Target, an ANTAR domain-containing protein from Alphaproteobacteria: MVDGLRKDRVKPILETTISRYRAFARLKAELEEARSQLEERKLLDRAKLILMKARNIDEQTAYGLIRRTAMNEKKRLVEIAQSIITAAELLR

Starting binder, a nanobody: QVQLQESGGGLVQAGGSLRLSCAASAAVEDFSFTGWYRQAPGKERAAAAAAVTEPLSLAADSVKGRFTISRDNAKNTVYLQMNSLKPEDTAVYYCAARYSSGYTGFYWGQGTQVTVSS

Computed backbone of the complex, before any changes:
């Protein structure tokens, strides 16, 4: 390493920096996706509990109602779950 | 932006039935929530029934089994079927709705009077 920093060493340094940036971006995206999935799961679980109490039914029946309604309305499960939560909040 | 118009209120004898209609200026299948509220004299406004669709409707204990919410997408109308009416059901009934996408506030109708005589 007599000549100091040569051009052939600059390219590997830049490539390593770009690779680390891309790895960080992937990890951040994965974290955001996991957070979104957890939130949707929480909404669905809460909606199931509301139906179970209001209708005196088990979890499988409550989930079946939510799933069939989502299919009939051409909506996502989370949209139906949010509607159930909203309805329960307004009835309190 | 969205306009709701109730109709079908009136005077009815105890034990009778009445169907309220709520005509919307937007497609009712796009609502994340539709519901019916009532306010009796001297009382706070309270939900009578709140639902997106009939299979998932929730109702206050005082009206369970007597009130049913439904909708007609072709007519952009939400209905409240009220059966076995009691004098304590006397109130102004309001239709309310919220869109499914993004946050918007609740849209409210003007109300329709229901009077149940003994």

The site is mostly helical. It combines the target's hydrophobic Ile50, Leu51, Leu65, Ile66, Ile80, Ile84, Leu90 and Leu91 with small residues such as Ala87 and polar ones such as Arg55, Thr69, Glu73 and Lys75. Numbering runs sequentially along each chain, with no antibody scheme.

Every structure here, and every verdict on binding, is computed rather than measured. The starting nanobody is our current lead, and the model cannot place it reliably on the target.

## Mutant 1: T53I and L58K

Problem: If we make T53I and L58K in CDR2, do we lose predicted affinity?

Solution: Yes, it falls. One swap removes a hydroxyl and the other puts a charge in place of a hydrophobe. With no reliable pose and both made together, neither can be singled out, and the pair is dropped.

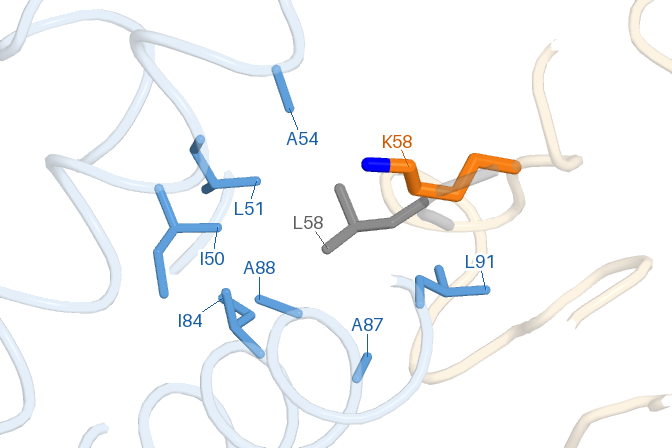
L58K near the target's Ile50, Ala87 and Leu91, with the old side chain gray, the new one orange and target residues blue. Here and below, any dashes link polar atoms that lie close in one sampled model; the description keeps to bonds found in a majority of the models.

## Mutant 2: L56F

Problem: Is predicted binding lower or higher after L56F in CDR2?

Solution: Lower, so leucine stays. Phenylalanine is also hydrophobic, but its rigid ring may be harder to accommodate. The docking is too uncertain to confirm that.

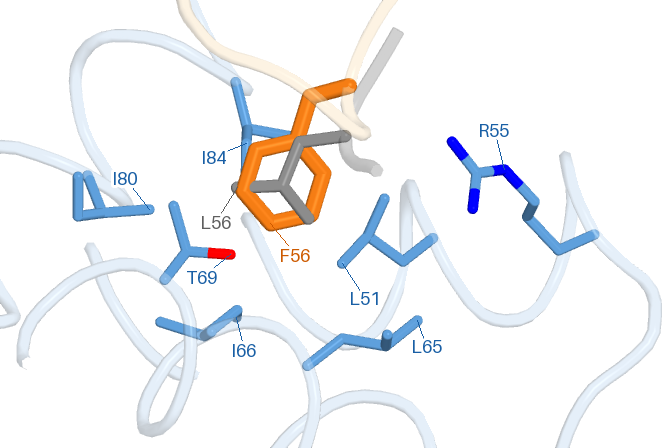
L56F with the target's Leu51, Leu65 and Ile84.

## Mutant 3: R98K

Problem: Does R98K in CDR3 make the modelled binder bind better?

Solution: No, predicted binding stays about the same. The swap preserves a long, positively charged side chain. Neither version docks convincingly, and the lead keeps arginine.

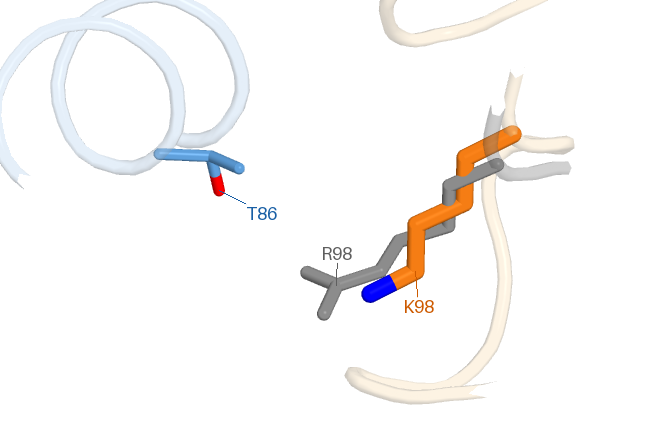
R98K with the target's Thr86.

## Mutant 4: S101A

Problem: Is predicted binding worse or better with S101A in CDR3?

Solution: Neither; it is essentially unchanged. Removing the serine hydroxyl leaves the binder's placement unresolved, and the swap is not kept.

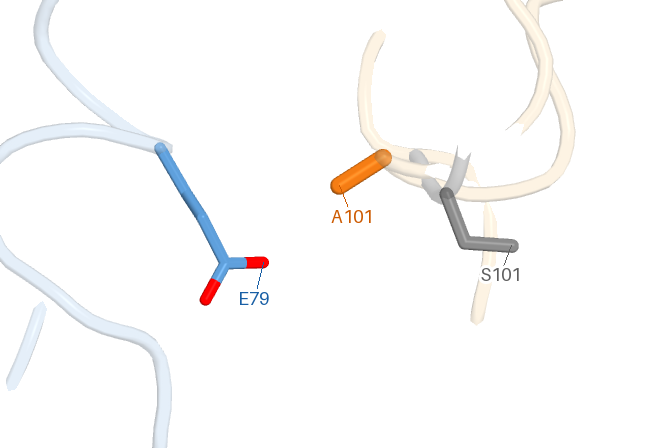
S101A with the target's Glu79.

## Mutant 5: L56K and S100V

Problem: In the model, do L56K in CDR2 and S100V in CDR3 tighten or loosen the complex?

Solution: They loosen it, and both are discarded. Position 56 gains a charge while position 100 turns hydrophobic. There are no dependable contacts to tell us which matters.

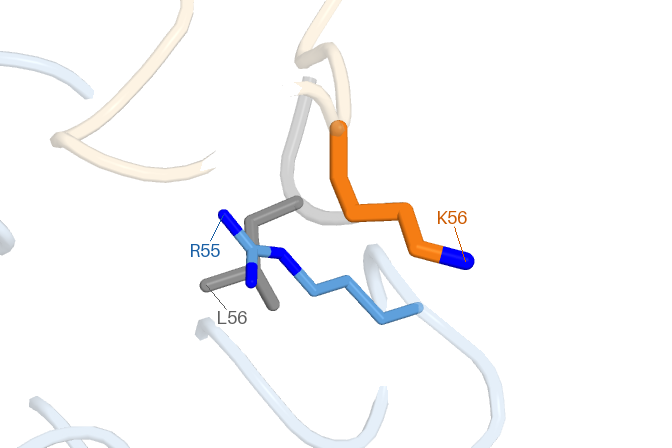
L56K with the target's Arg55, the old binder laid onto the new pose.

## Mutant 6: F106I

Problem: Should we expect the F106I mutant, altered in CDR3, to bind worse than the current lead?

Solution: No, about the same. In this still unsettled complex, a branched hydrophobe does about as well as the aromatic ring. Phenylalanine stays.

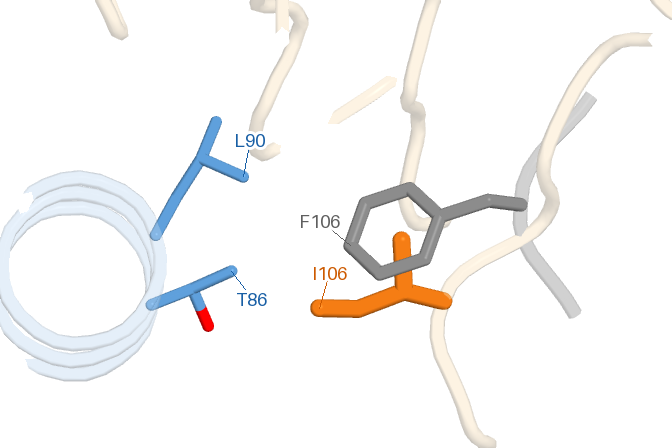
F106I with the target's Thr86 and Leu90.

## Mutant 7: L58G

Problem: If we make L58G in CDR2, do we lose predicted affinity?

Solution: Yes, so we keep leucine. Glycine removes the side chain and makes the backbone more flexible. The pose remains doubtful, but this lone swap suggests that the leucine contributes something.

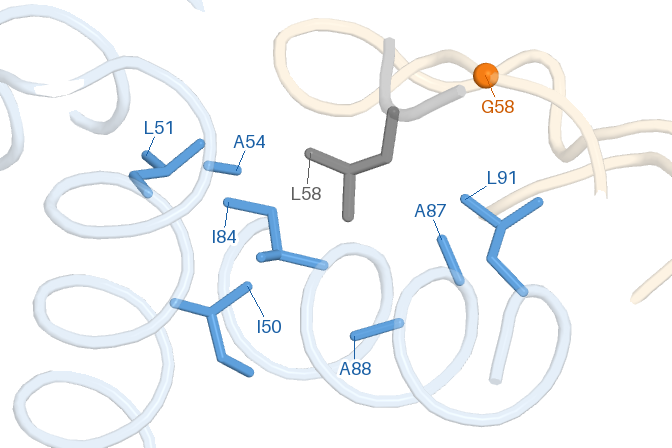
L58G with the target's Ile50, Ala87, Ala88 and Leu91.

## Mutant 8: S32Q

Problem: Is predicted binding lower or higher after S32Q in CDR1?

Solution: Neither. Glutamine offers a longer reach for hydrogen bonding, yet the binder finds no clear position with either residue. The lead is unchanged.

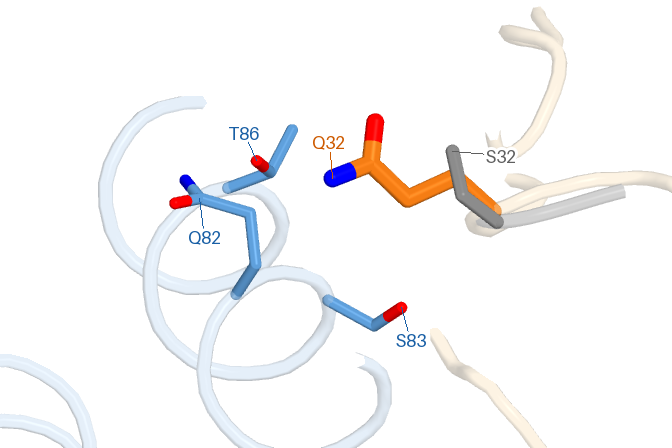
S32Q with the target's Gln82, Ser83 and Thr86.

## Mutant 9: F106Y

Problem: Does F106Y in CDR3 improve modelled binding?

Solution: No, it stays about level, and the swap is left out. Adding a hydroxyl to the ring matters as little as replacing the ring did, though both tests lack a trustworthy pose.

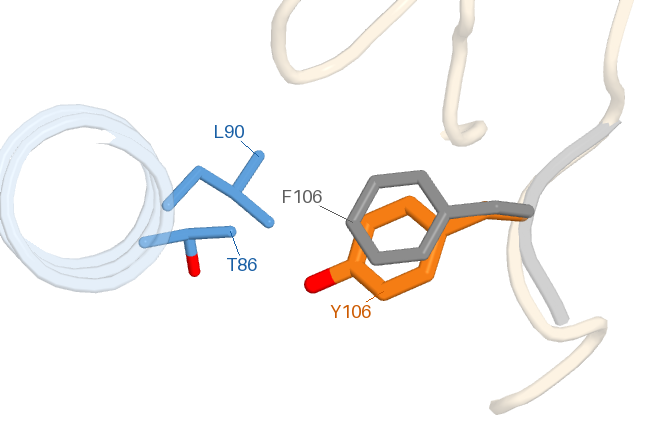
F106Y with the target's Thr86 and Leu90.

## Mutant 10: A50P

Problem: Is predicted binding worse or better with A50P in CDR2?

Solution: Worse, so alanine stays. Proline restricts the backbone and removes its amide hydrogen, which could distort the start of the loop. No reliable contacts are available to test that idea.

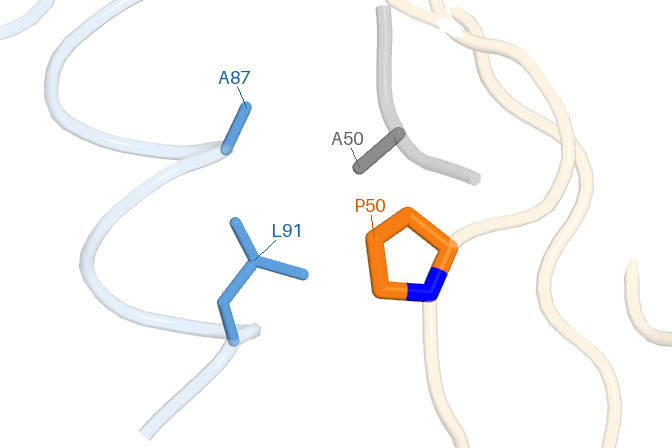
A50P with the target's Ala87 and Leu91.

## Mutant 11: T53H

Problem: In the model, does T53H in CDR2 tighten or loosen the complex?

Solution: Neither. Histidine is bulkier than threonine but can also form hydrogen bonds. The docking stays ambiguous, and the lead retains threonine.

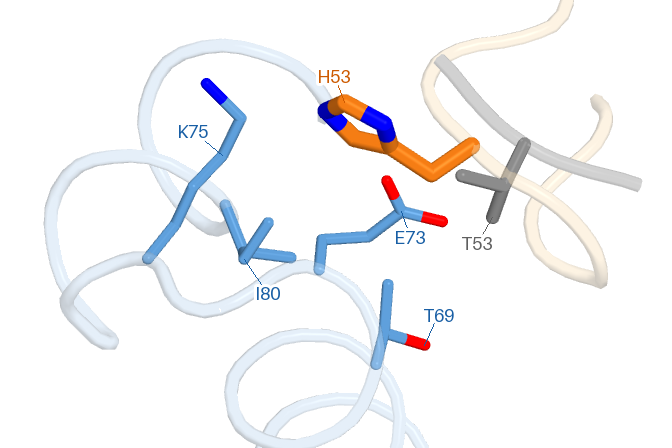
T53H with the target's Thr69, Glu73 and Lys75.

## Mutant 12: E29T and L58E

Problem: Should we expect a mutant with E29T in CDR1 and L58E in CDR2 to bind worse than the current lead?

Solution: Yes, and it is set aside. Losing Leu58 again accompanies a predicted drop, now with a negative charge in its place. However, the pose is uncertain, and removing the charge at position 29 could also contribute.

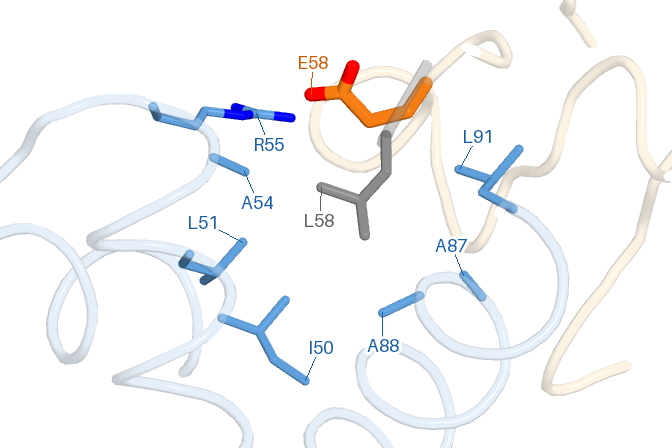
L58E with the target's Ile50, Arg55, Ala87 and Leu91.

## Mutant 13: A51L

Problem: If we make A51L in CDR2, do we lose predicted affinity?

Solution: No, it holds about steady. The extra hydrophobic bulk seems to be tolerated, but it does not settle the binder on the target and is not adopted.

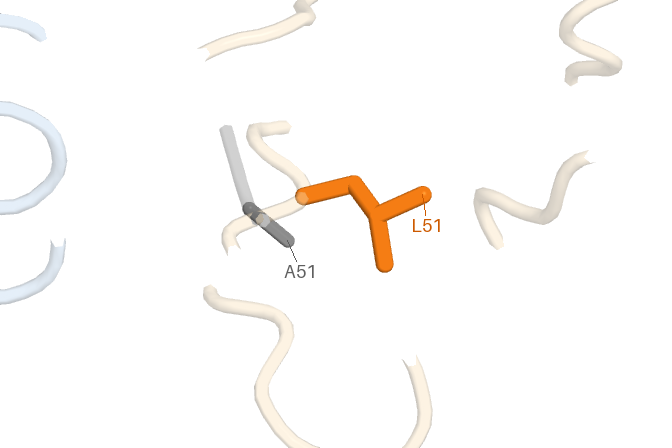
A51L, with no target residue close enough to be drawn.

## Mutant 14: P55D

Problem: Is predicted binding lower or higher after P55D in CDR2?

Solution: Higher, and this mutant becomes the current lead. The proline version had no credible pose, whereas this one does, with the binder's Asp55 just brushing the target's Arg55 and Asn72.

Such light contact hardly explains the gain. A negative charge may suit the nearby arginine, or removing proline may free CDR2 to present its neighboring side chains.

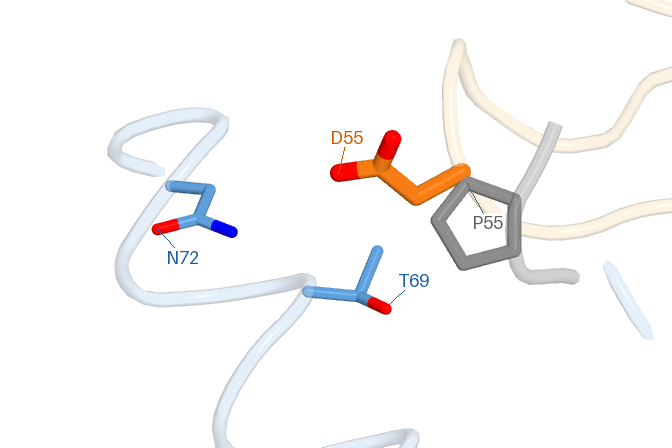
P55D with the target's Thr69 and Asn72.

## Mutant 15: L58R

Problem: Does L58R in CDR2 make the modelled binder bind better?

Solution: No, predicted binding is far worse, and the lead keeps leucine. Leu58 rests against the target's Ala87, Ala88 and Leu91. With arginine there, the model can no longer place the binder with confidence.

This nonpolar patch probably needs a hydrophobic partner and offers little to a charge. That would also fit the loss with glycine, and with the pairs containing L58K and L58E.

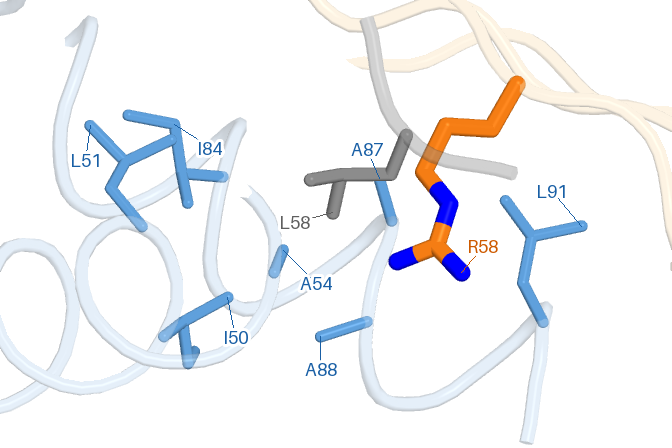
L58R with the target's Ala87, Ala88 and Leu91.

## Mutant 16: S32A and L56I

Problem: Is predicted binding worse or better with S32A in CDR1 and L56I in CDR2?

Solution: Far better, and both swaps enter the current lead. The binder's Ser32 only grazed the target's Ser83, while Ala32 hydrogen-bonds to it through the backbone. The binder's Leu56 lay against the target's Leu51, Leu65 and Ile84. Ile56 keeps those partners and also reaches Ile66 and Thr69.

Elsewhere, the binder's Thr53 gains a hydrogen bond to the target's Thr69, and Glu54 gains a backbone hydrogen bond to Glu73. The binder's Ser101 now meets the target's Gln82, while Ala50 loses its contact with Ala87.

Isoleucine branches closer to the backbone than leucine and may fit this hydrophobic pocket more snugly. A preference for a compact aliphatic group would agree with the losses for L56F and the L56K pair. Still, neither S32A nor L56I was tried alone, so they share the credit.

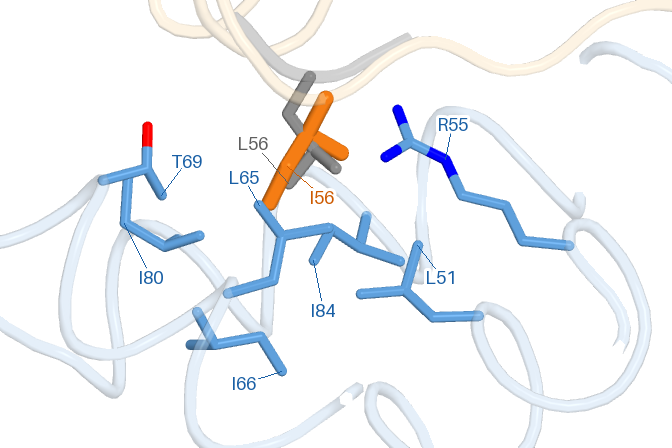
L56I with the target's Leu51, Leu65, Ile66, Thr69 and Ile84.

## Mutant 17: F33I

Problem: In the model, does F33I in CDR1 tighten or loosen the complex?

Solution: It tightens it, and the swap is kept. The binder's Phe33 leaned on the target's Thr86 and Leu90. Ile33 stays on Thr86 but trades Leu90 for Ala87, and the smaller side chain may sit more comfortably against this helix.

The predicted gain comes even though Ala32 loses its backbone hydrogen bond to the target's Ser83, so that bond appears dispensable.

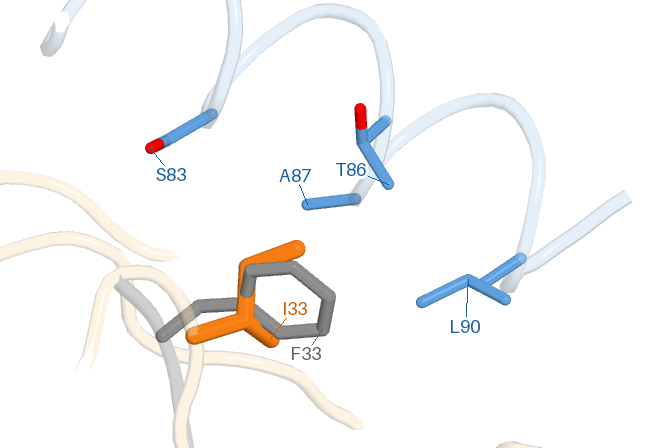
F33I with the target's Thr86, Ala87 and Leu90.

## What this target wants

The best design carries S32A, F33I, P55D and L56I: QVQLQESGGGLVQAGGSLRLSCAASAAVEDFAITGWYRQAPGKERAAAAAAVTEDISLAADSVKGRFTISRDNAKNTVYLQMNSLKPEDTAVYYCAARYSSGYTGFYWGQGTQVTVSS

It is predicted to bind far better than the starting nanobody, and its modelled interface is confident.

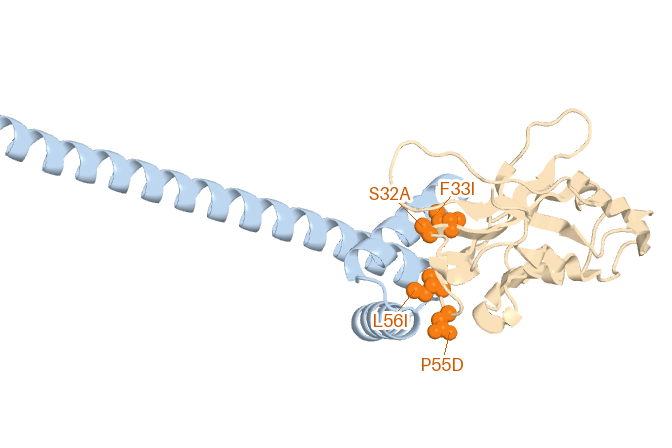
The whole final complex, with the target pale blue, the binder pale orange and the side chains that differ from the start as orange spheres.

The predictions favor a core of medium-sized aliphatic side chains in CDR2. The binder's Ile56 sits among the target's Leu51, Leu65, Ile66, Thr69 and Ile84. Leu58 covers Ile50, Ala87, Ala88 and Leu91, while Val52 lies against Ile80, Ser83 and Ile84.

Around that core, the binder's Ile33 meets the target's Thr86 and Ala87, framework Ala47 meets Leu91, and Phe106 meets Leu90. Isoleucine is favored over phenylalanine at 33. Position 106 tolerated isoleucine and tyrosine, but only before the pose had settled.

Polar contacts line the edge. The target's Glu73 forms a salt bridge with the binder's framework Arg71, a hydrogen bond with framework Asn73 and a backbone hydrogen bond with Glu54. The binder's Thr53 hydrogen-bonds to the target's Thr69. Backbone hydrogen bonds also link the binder's Glu29 and Phe31 to the target's Lys75, and the binder's Asp55 to the target's Arg55. Like charges remain close, with the binder's Glu54 near Glu73 and its Arg71 near Lys75, and relieving them is untested.

Overall, the predictions favor leucine at 58, isoleucine at 56 together with alanine at 32, isoleucine at 33, and aspartate over proline at 55. They argue against arginine or glycine at 58, phenylalanine at 56 and proline at 50. Other charges at 56 or 58 also look unpromising, although those were tried only in paired swaps.